Our target is the bacterial transcriptional repressor SdpR, with this sequence: MDVIGALAEPARRRIAEVLLTGDASVGDLVDALRMSQPAVSKHLRVLRDAGVVTVRAHAQQRIYHLEAGPFRQLDAWLTPYRRLWSRHRDALGEHLLEEEP

Our starting binder is a nanobody of 124 residues: EVQLVESGGGVVQPGGSLRLSCAASGFKLRFLNLYWYRQAAGIERELIASITFLGTIKYVDSVKGRFTISRDNSENTMYLQMNSLRAEDTGLYYCAASNPFPESGSGGRAYKYWGQGTLVTVSS

Predicted structure:
């Protein structure tokens, strides 16, 4: 799924964290993350191509918005893995007790 | 660069209330971790409340339930609502801010930006 690749890079996860607090311009991201504008723009292109962010024009600036959809997909992808920290022993024990003839 | 100015301190009777403000300039407050500290005479400055840029709030036990930290990103201002004030709450109150994102390649400690402090006196 594209969202995993898009968020593999730490800088892109930081961009997502900033956008989680609200929409932001490229200048906002440059200031908040203390990254160069070319680096921020490159990461934003990767995020946009994966559908993680959208962009709109406002007052001669490009304003970026974080999309919920890819994060819902990531959350769903994690569902079967949650069994790794759930009560596997209790569930297995109950099952074994019922099956012991 | 980041400048913080506290206001709202004053003299209040025990059980009273005050609201402190911390106006930020030079940086958007929404991108910062924010803190309130206080310093009583002869004691080290102590952290009493914080709010991360993502909105996670923490308080020290001595103020929990009496003090409320908040922020208004449109006014670029953080607040501390102080209720049920006690004599031991007397001191200088400082706002502070830090960037949650360390600079790339630095041996970088998180820098804190500090206000000048506002005096709160709780006396009968």
């Amino acid at each position: 799924m594209d969202v995993i690749g898009a968020l593999a890079e730490p800088a892109r996860r930081r961009i997502a964290e900033v956008l989680l607090t609200g929409d932001a311009s490229v200048g906002d991201l440059v200031d908040a993350l203390r990254m160069s504008q070319p680096a921020v723009s490159k990461h934003l292109r990767v995020l946009r191509d994966a559908g993680v962010v959208t962009v709109r024009a406002h007052a001669q600036q490009r304003i970026y918005h974080l999309e919920a959809g890819p994060f819902r997909q990531l959350d769903a992808w994690l569902t079967p893995y949650r069994r790794l920290w759930s009560r596997h022993r209790d569930a297995l024990g109950e099952h074994l007790l019922e099956e012991e003839p | 660069e980041v400048q913080l100015v506290e206001s709202g301190g004053g003299v209040v009777q025990p059980g009273g209330s005050l609201r402190l403000s911390c106006a930020a300039s030079g940086f958007k407050l929404r991108f910062l971790n924010l803190y309130w500290y206080r310093q009583a005479a002869g004691i080290e400055r102590e952290l009493i409340a914080s709010i991360t840029f993502l909105g996670t709030i923490k308080y020290v036990d001595s103020v929990k339930g009496r003090f409320t930290i908040s922020r208004d990103n449109s006014e670029n201002t953080m607040y501390l609502q102080m209720n049920s004030l006690r004599a031991e709450d007397t001191g200088l109150y400082y706002c502070a801010a830090s960037n949650p994102f360390p600079e790339s390649g630095s041996g970088g400690r998180a820098y804190k930006y500090w206000g000048q402090g506002t005096l709160v006196t709780v006396s009968s």

The site is a mostly helical stretch of the target between R14 and M35. It offers hydrophobic V18, A32 and L33, acidic E17, D28 and D31, basic R14 and R34, and a loop at G22 and D23. All three of the nanobody's binding loops, the CDRs, reach it. We number each chain sequentially, without an antibody numbering scheme. The structures here are computed, so take every effect on binding as a prediction rather than a measurement.

We begin in CDR1 with R30S. The binder's arginine hydrogen bonds to target T21 and to the backbone of G22 and D23, while resting against G22. When R30S is introduced into the starting design, predicted binding is greatly weakened. The mutant cannot be placed on the target with any confidence, so we have no new contacts to inspect. Serine is probably too short to reach the loop that arginine holds, and we keep R30.

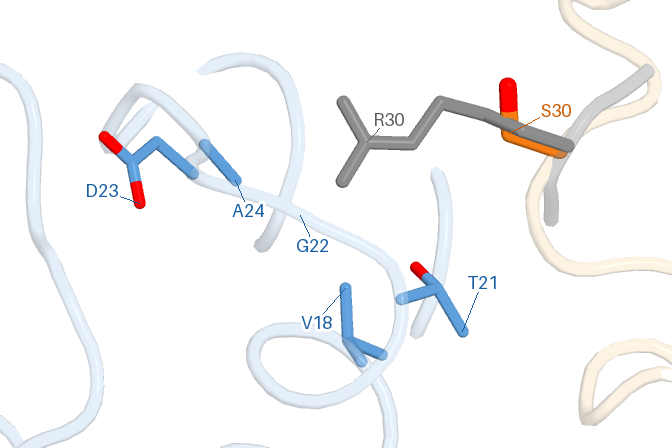
R30S overlaid on the earlier pose near target V18, T21, G22, D23 and A24, with the old side chain gray, the new one orange and target residues blue. These views use one predicted model apiece and draw its polar contacts as dashes; the text follows the consensus of the predictions, so the two can differ.

In CDR3, E103R reverses the charge of a glutamate that lies against target R34 and forms a salt bridge with it. Modelled engagement of the target persists about unchanged. The new arginine still lies against R34, despite the neighbouring positive charges. That suggests contact along the side chain matters more here than charge. With nothing gained, E103 stays.

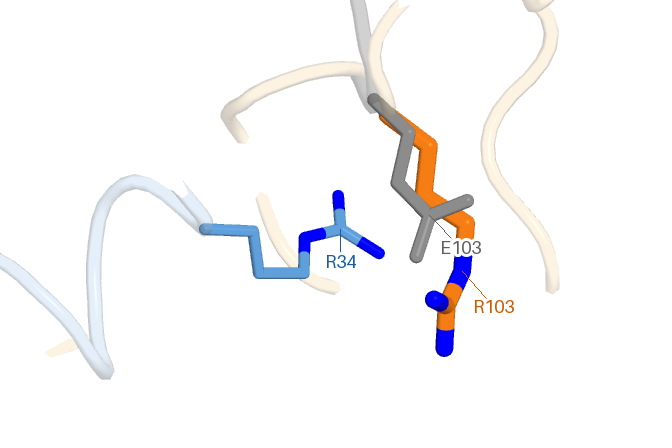
E103R beside target R34.

In CDR2, F53Y adds a hydroxyl to a ring that touches target E17 and T21. Against the best design so far, still our starting sequence, this mutant is predicted to lose on binding. Tyrosine keeps the contact with T21 but gives up E17. Perhaps the ring has to shift to make room for the hydroxyl.

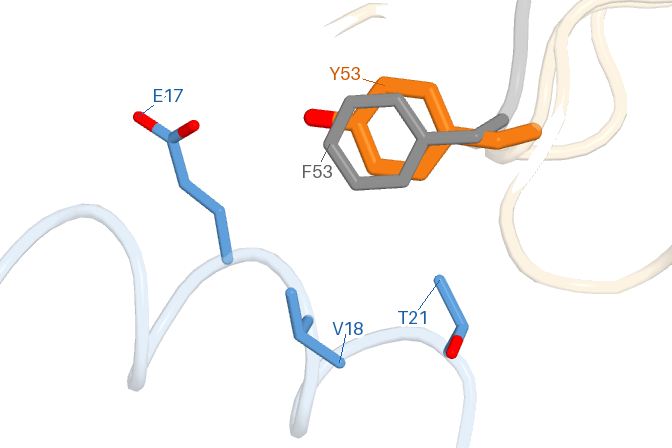
F53Y with target E17, V18 and T21.

Back at binder position 103, E103Y puts an aromatic ring in place of the glutamate paired with target R34. The binder is now expected to bind much less readily. Tyrosine only grazes R34, and the backbone hydrogen bond from binder F101 to R34 disappears. A bulky ring seems to fit poorly where flexible glutamate and arginine both settle, disturbing the nearby backbone too.

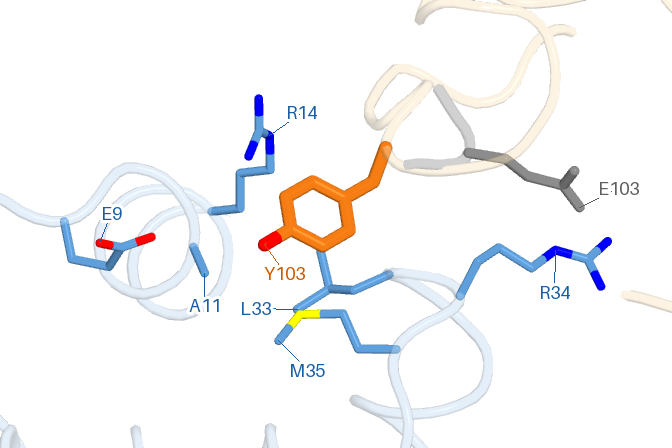
E103Y with target E9, A11, R14, L33, R34 and M35.

F27V shrinks the CDR1 phenylalanine that leans on target D31. For predicted binding, the direction is downward. Valine makes no lasting contact with the target. Over in CDR3, binder N99 lets go of target A32 and R34, and binder F101 loses its backbone hydrogen bond to R34. A side chain long enough to reach D31 may help steady the rest of the interface.

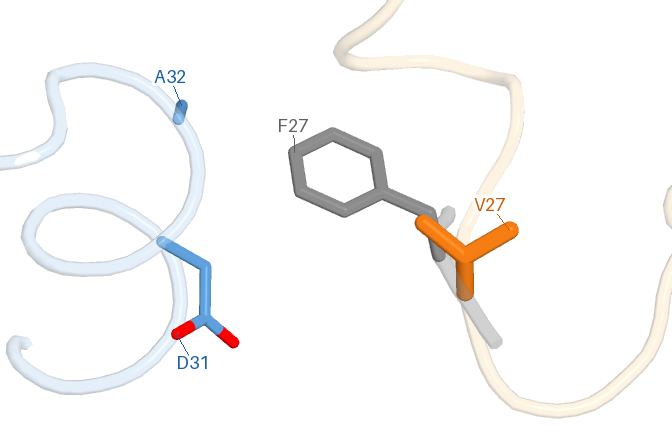
F27V near target D31 and A32.

Now consider F101Y in CDR3. This phenylalanine sits against target R14, V18 and L33, with a backbone hydrogen bond to R34. When the mutation is introduced, computed binding is left essentially unchanged. Tyrosine keeps R14 and L33 and adds a hydrogen bond to target E17, but loses V18 and the bond to R34. The gain and the losses plausibly cancel, and we stay with F101.

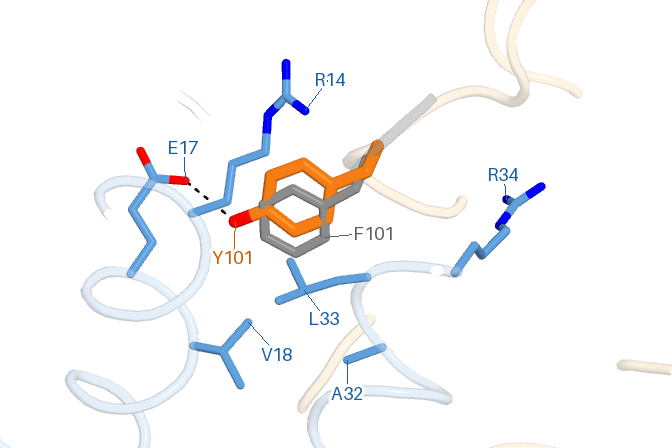
F101Y among target R14, E17, V18, A32, L33 and R34.

In the same loop, N99Y replaces an asparagine that hydrogen bonds to the backbone of target A32 and touches R34. Predicted engagement of the target intensifies, and this mutant becomes the best design so far. Tyrosine gives up the hydrogen bond but lies against R34, while binder F53 gains contact with target V18. An aromatic face is a good partner for arginine, and that, perhaps with a closer seating of CDR2, may outweigh the lost bond. We carry Y99 forward.

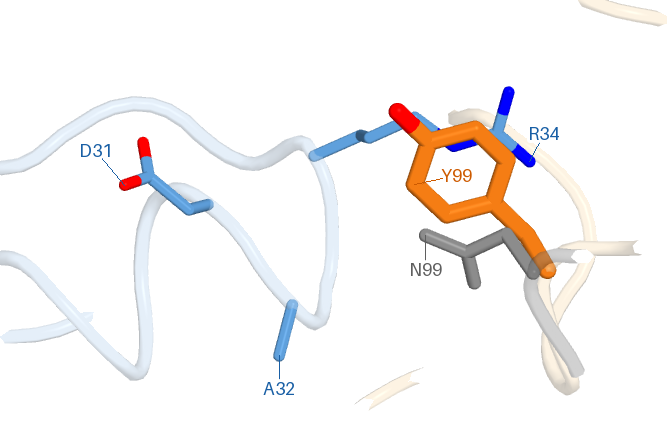
N99Y with target D31, A32 and R34.

F31R puts a charge into CDR1, where the binder's phenylalanine nestles against target V18, D28 and A32. Against the best design so far, it is predicted to lose heavily on binding. The arginine keeps V18, forms a salt bridge with D28, and hydrogen bonds to target T21 and the backbone of G22 and D23. But binder R30 loses its own bonds to G22 and D23, turning to the backbone of T21, and binder F101 comes off V18. The new arginine apparently competes with its neighbour while leaving hydrophobic surface less well covered.

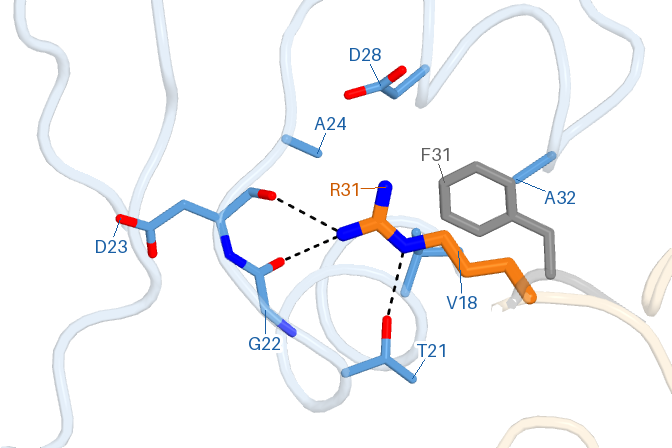
F31R with target V18, T21, G22, D23, D28 and A32.

At the same position, F31I exchanges the ring on target V18, D28 and A32 for a branched hydrophobic side chain. In the model, the binder now binds less readily. Isoleucine reaches only A32, and binder F101 loses both V18 and its backbone bond to R34. Binder K28 and R30 gain contact with target D28 and T21, respectively, without making up the difference. Hydrophobicity alone seems insufficient without the ring's breadth.

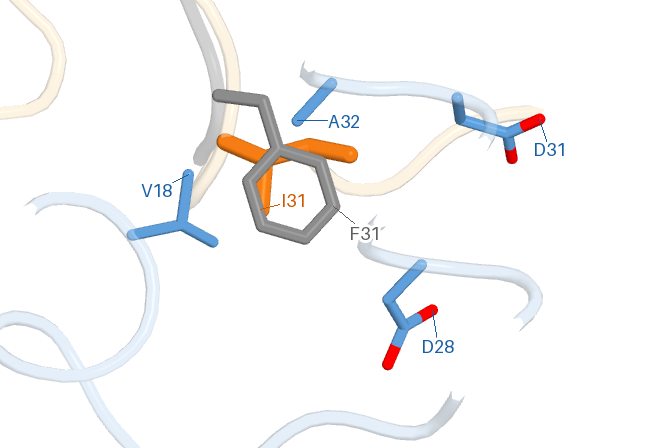
F31I with target V18, D28, D31 and A32.

Y99S trades the binder tyrosine lying against target R34 for a small polar residue. Predicted binding moves downward. Serine merely brushes target A32 and R34, and binder F53 loses target V18, although binder Y111 now reaches R34. This supports the idea that a large ring at position 99 helps seat the binder, so Y99 stays.

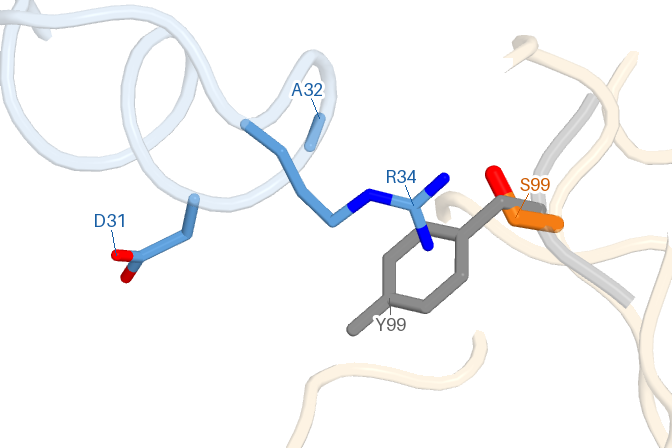
Y99S near target D31, A32 and R34.

F53W enlarges the CDR2 ring, which at this point touches target E17, V18 and T21. When it goes into the best design so far, modelled binding is sharply weakened. Tryptophan touches the very same residues, so the contacts do not explain the drop. Taken with the tyrosine mutant, it may mean that this spot has little tolerance for anything larger or more polar than phenylalanine.

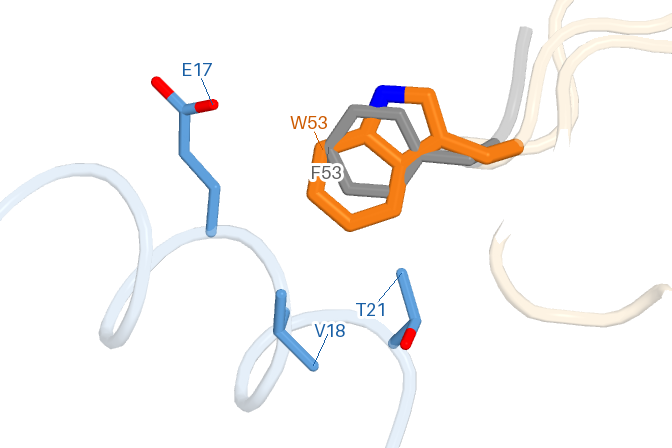
F53W with target E17, V18 and T21.

P102W replaces a CDR3 proline that rests on target R14. Computed engagement of the target wanes. Tryptophan contacts target R34 instead, while binder Y99 and E103 stop lying against that arginine and binder F101 loses its backbone bond to it. The large ring probably crowds out its neighbours, and removing proline may also loosen the loop.

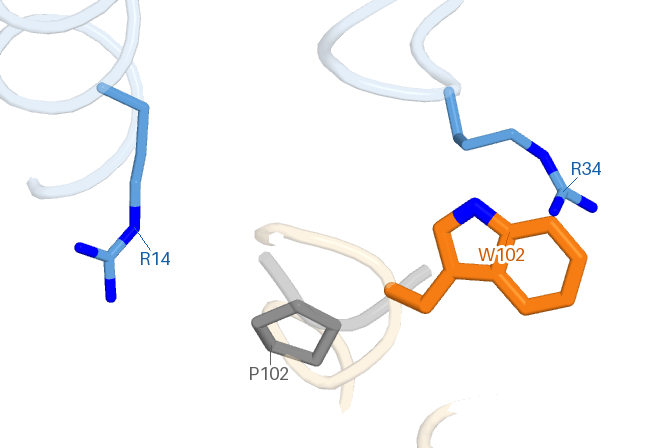
P102W with target R14 and R34.

F31Y adds just a hydroxyl to the binder ring that meets target V18, D28 and A32. Against the best design so far, the prediction is a loss on binding. Tyrosine keeps those partners, but binder R30 loses its bonds to the backbone of target G22 and D23, and binder F101 loses V18. Even this small addition appears to unsettle the residues around it, and we keep F31.

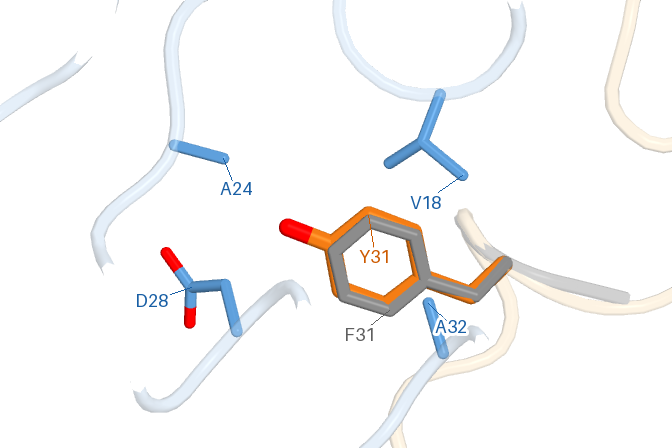
F31Y with target V18, A24, D28 and A32.

E103Q removes the charge from the binder glutamate that forms a salt bridge with target R34, while preserving its shape. The binder is expected to bind about as before. Glutamine still lies along R34 and now hydrogen bonds to it. As with arginine here, a long, flexible polar side chain seems to suffice, whatever its charge. E103 remains in place.

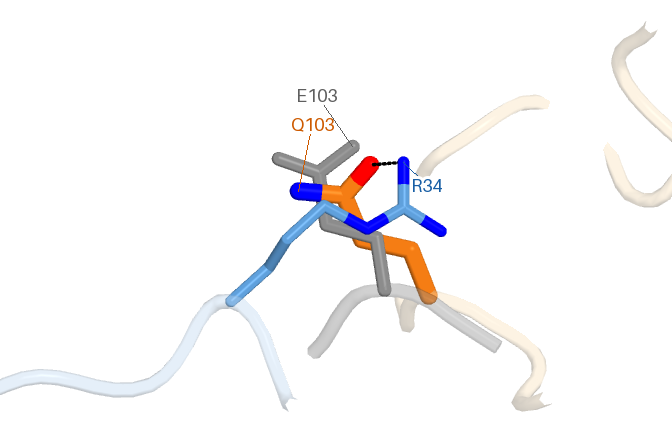
E103Q beside target R34.

F27K returns us to the CDR1 phenylalanine that touched target D31 at the start, but has no stable contact in the best design so far. For predicted binding, the direction is upward. Lysine forms a salt bridge with D31. It has the reach that valine lacks and a complementary charge, which likely puts an idle position to work. This mutant, with both K27 and Y99, becomes the best design so far.

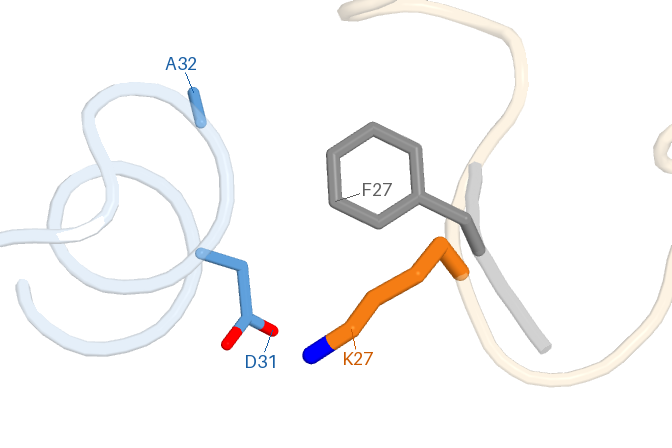
F27K near target D31 and A32.

Y99N restores the binder's original asparagine in place of the tyrosine on target R34. When it is introduced alongside K27, predicted binding is weakened. Asparagine touches R34 and recovers its hydrogen bond to the backbone of target A32, but binder F53 loses target V18 and binder F101 loses target E17. The tyrosine's benefit again seems to extend to how other residues sit, and we retain it.

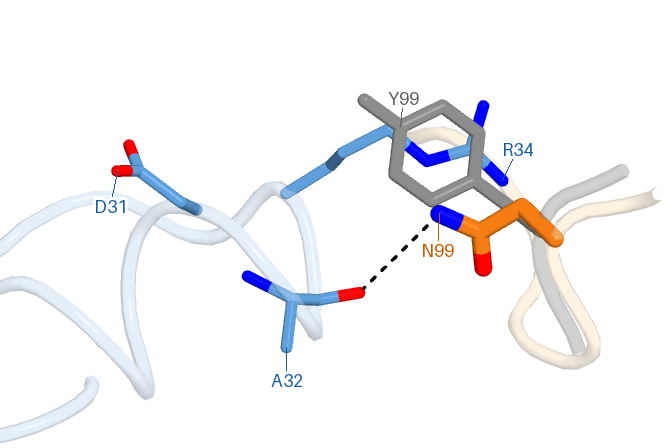
Y99N with target D31, A32 and R34.

R30Q puts a neutral amide in place of the binder arginine that rests on target G22 and bonds to the backbone of G22 and D23. Modelled engagement of the target wanes steeply. Glutamine hydrogen bonds to target T21 but does not hold the loop. Like serine, it probably lacks the length and the spread of hydrogen bond donors that arginine offers to that backbone.

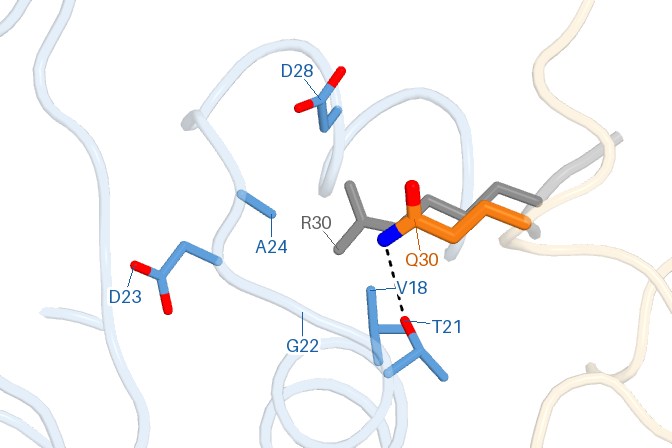
R30Q with target V18, T21, G22, D23, A24 and D28.

The best design overall therefore carries F27K and N99Y. It is predicted to bind better than the starting nanobody, with moderate confidence in the modelled interface. Here is its sequence: EVQLVESGGGVVQPGGSLRLSCAASGKKLRFLNLYWYRQAAGIERELIASITFLGTIKYVDSVKGRFTISRDNSENTMYLQMNSLRAEDTGLYYCAASYPFPESGSGGRAYKYWGQGTLVTVSS

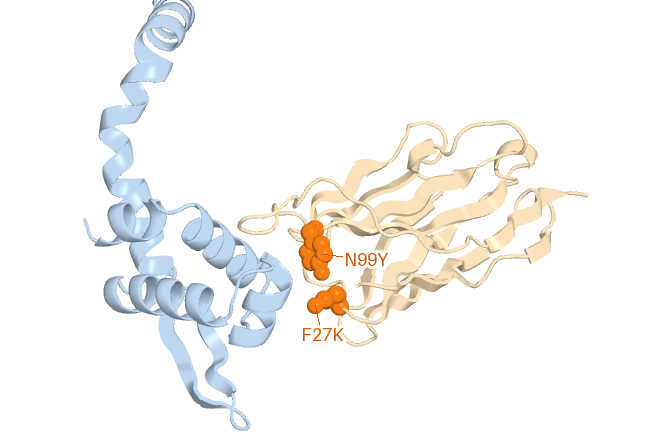
The whole final complex, with the target pale blue, the binder pale orange and the side chains from F27K and N99Y as orange spheres.

So what does this target want from a binder? In CDR1, the predictions favor arginine at position 30 to hold the backbone of target G22 and D23, and lysine at 27 to pair with target D31. Binder K28 makes a similar pair with target D28, though no mutant tests it. Around target V18, they favor plain phenylalanine at binder positions 31 and 53, while position 101 accepts phenylalanine or tyrosine. At target R34, they favor tyrosine at binder position 99 and a long, flexible polar residue at 103, with proline kept at 102 against target R14.

The predictions argue against shortening binder R30, putting small side chains at 27 or 99, enlarging the ring at 53, or placing bulky aromatics at 102 or 103. At position 31, arginine, isoleucine and tyrosine all fall short, and each disturbs contacts made by other binder residues. On this surface, the models favor a new contact when it leaves the neighbours their hold on target V18, R34 and the loop at G22 and D23.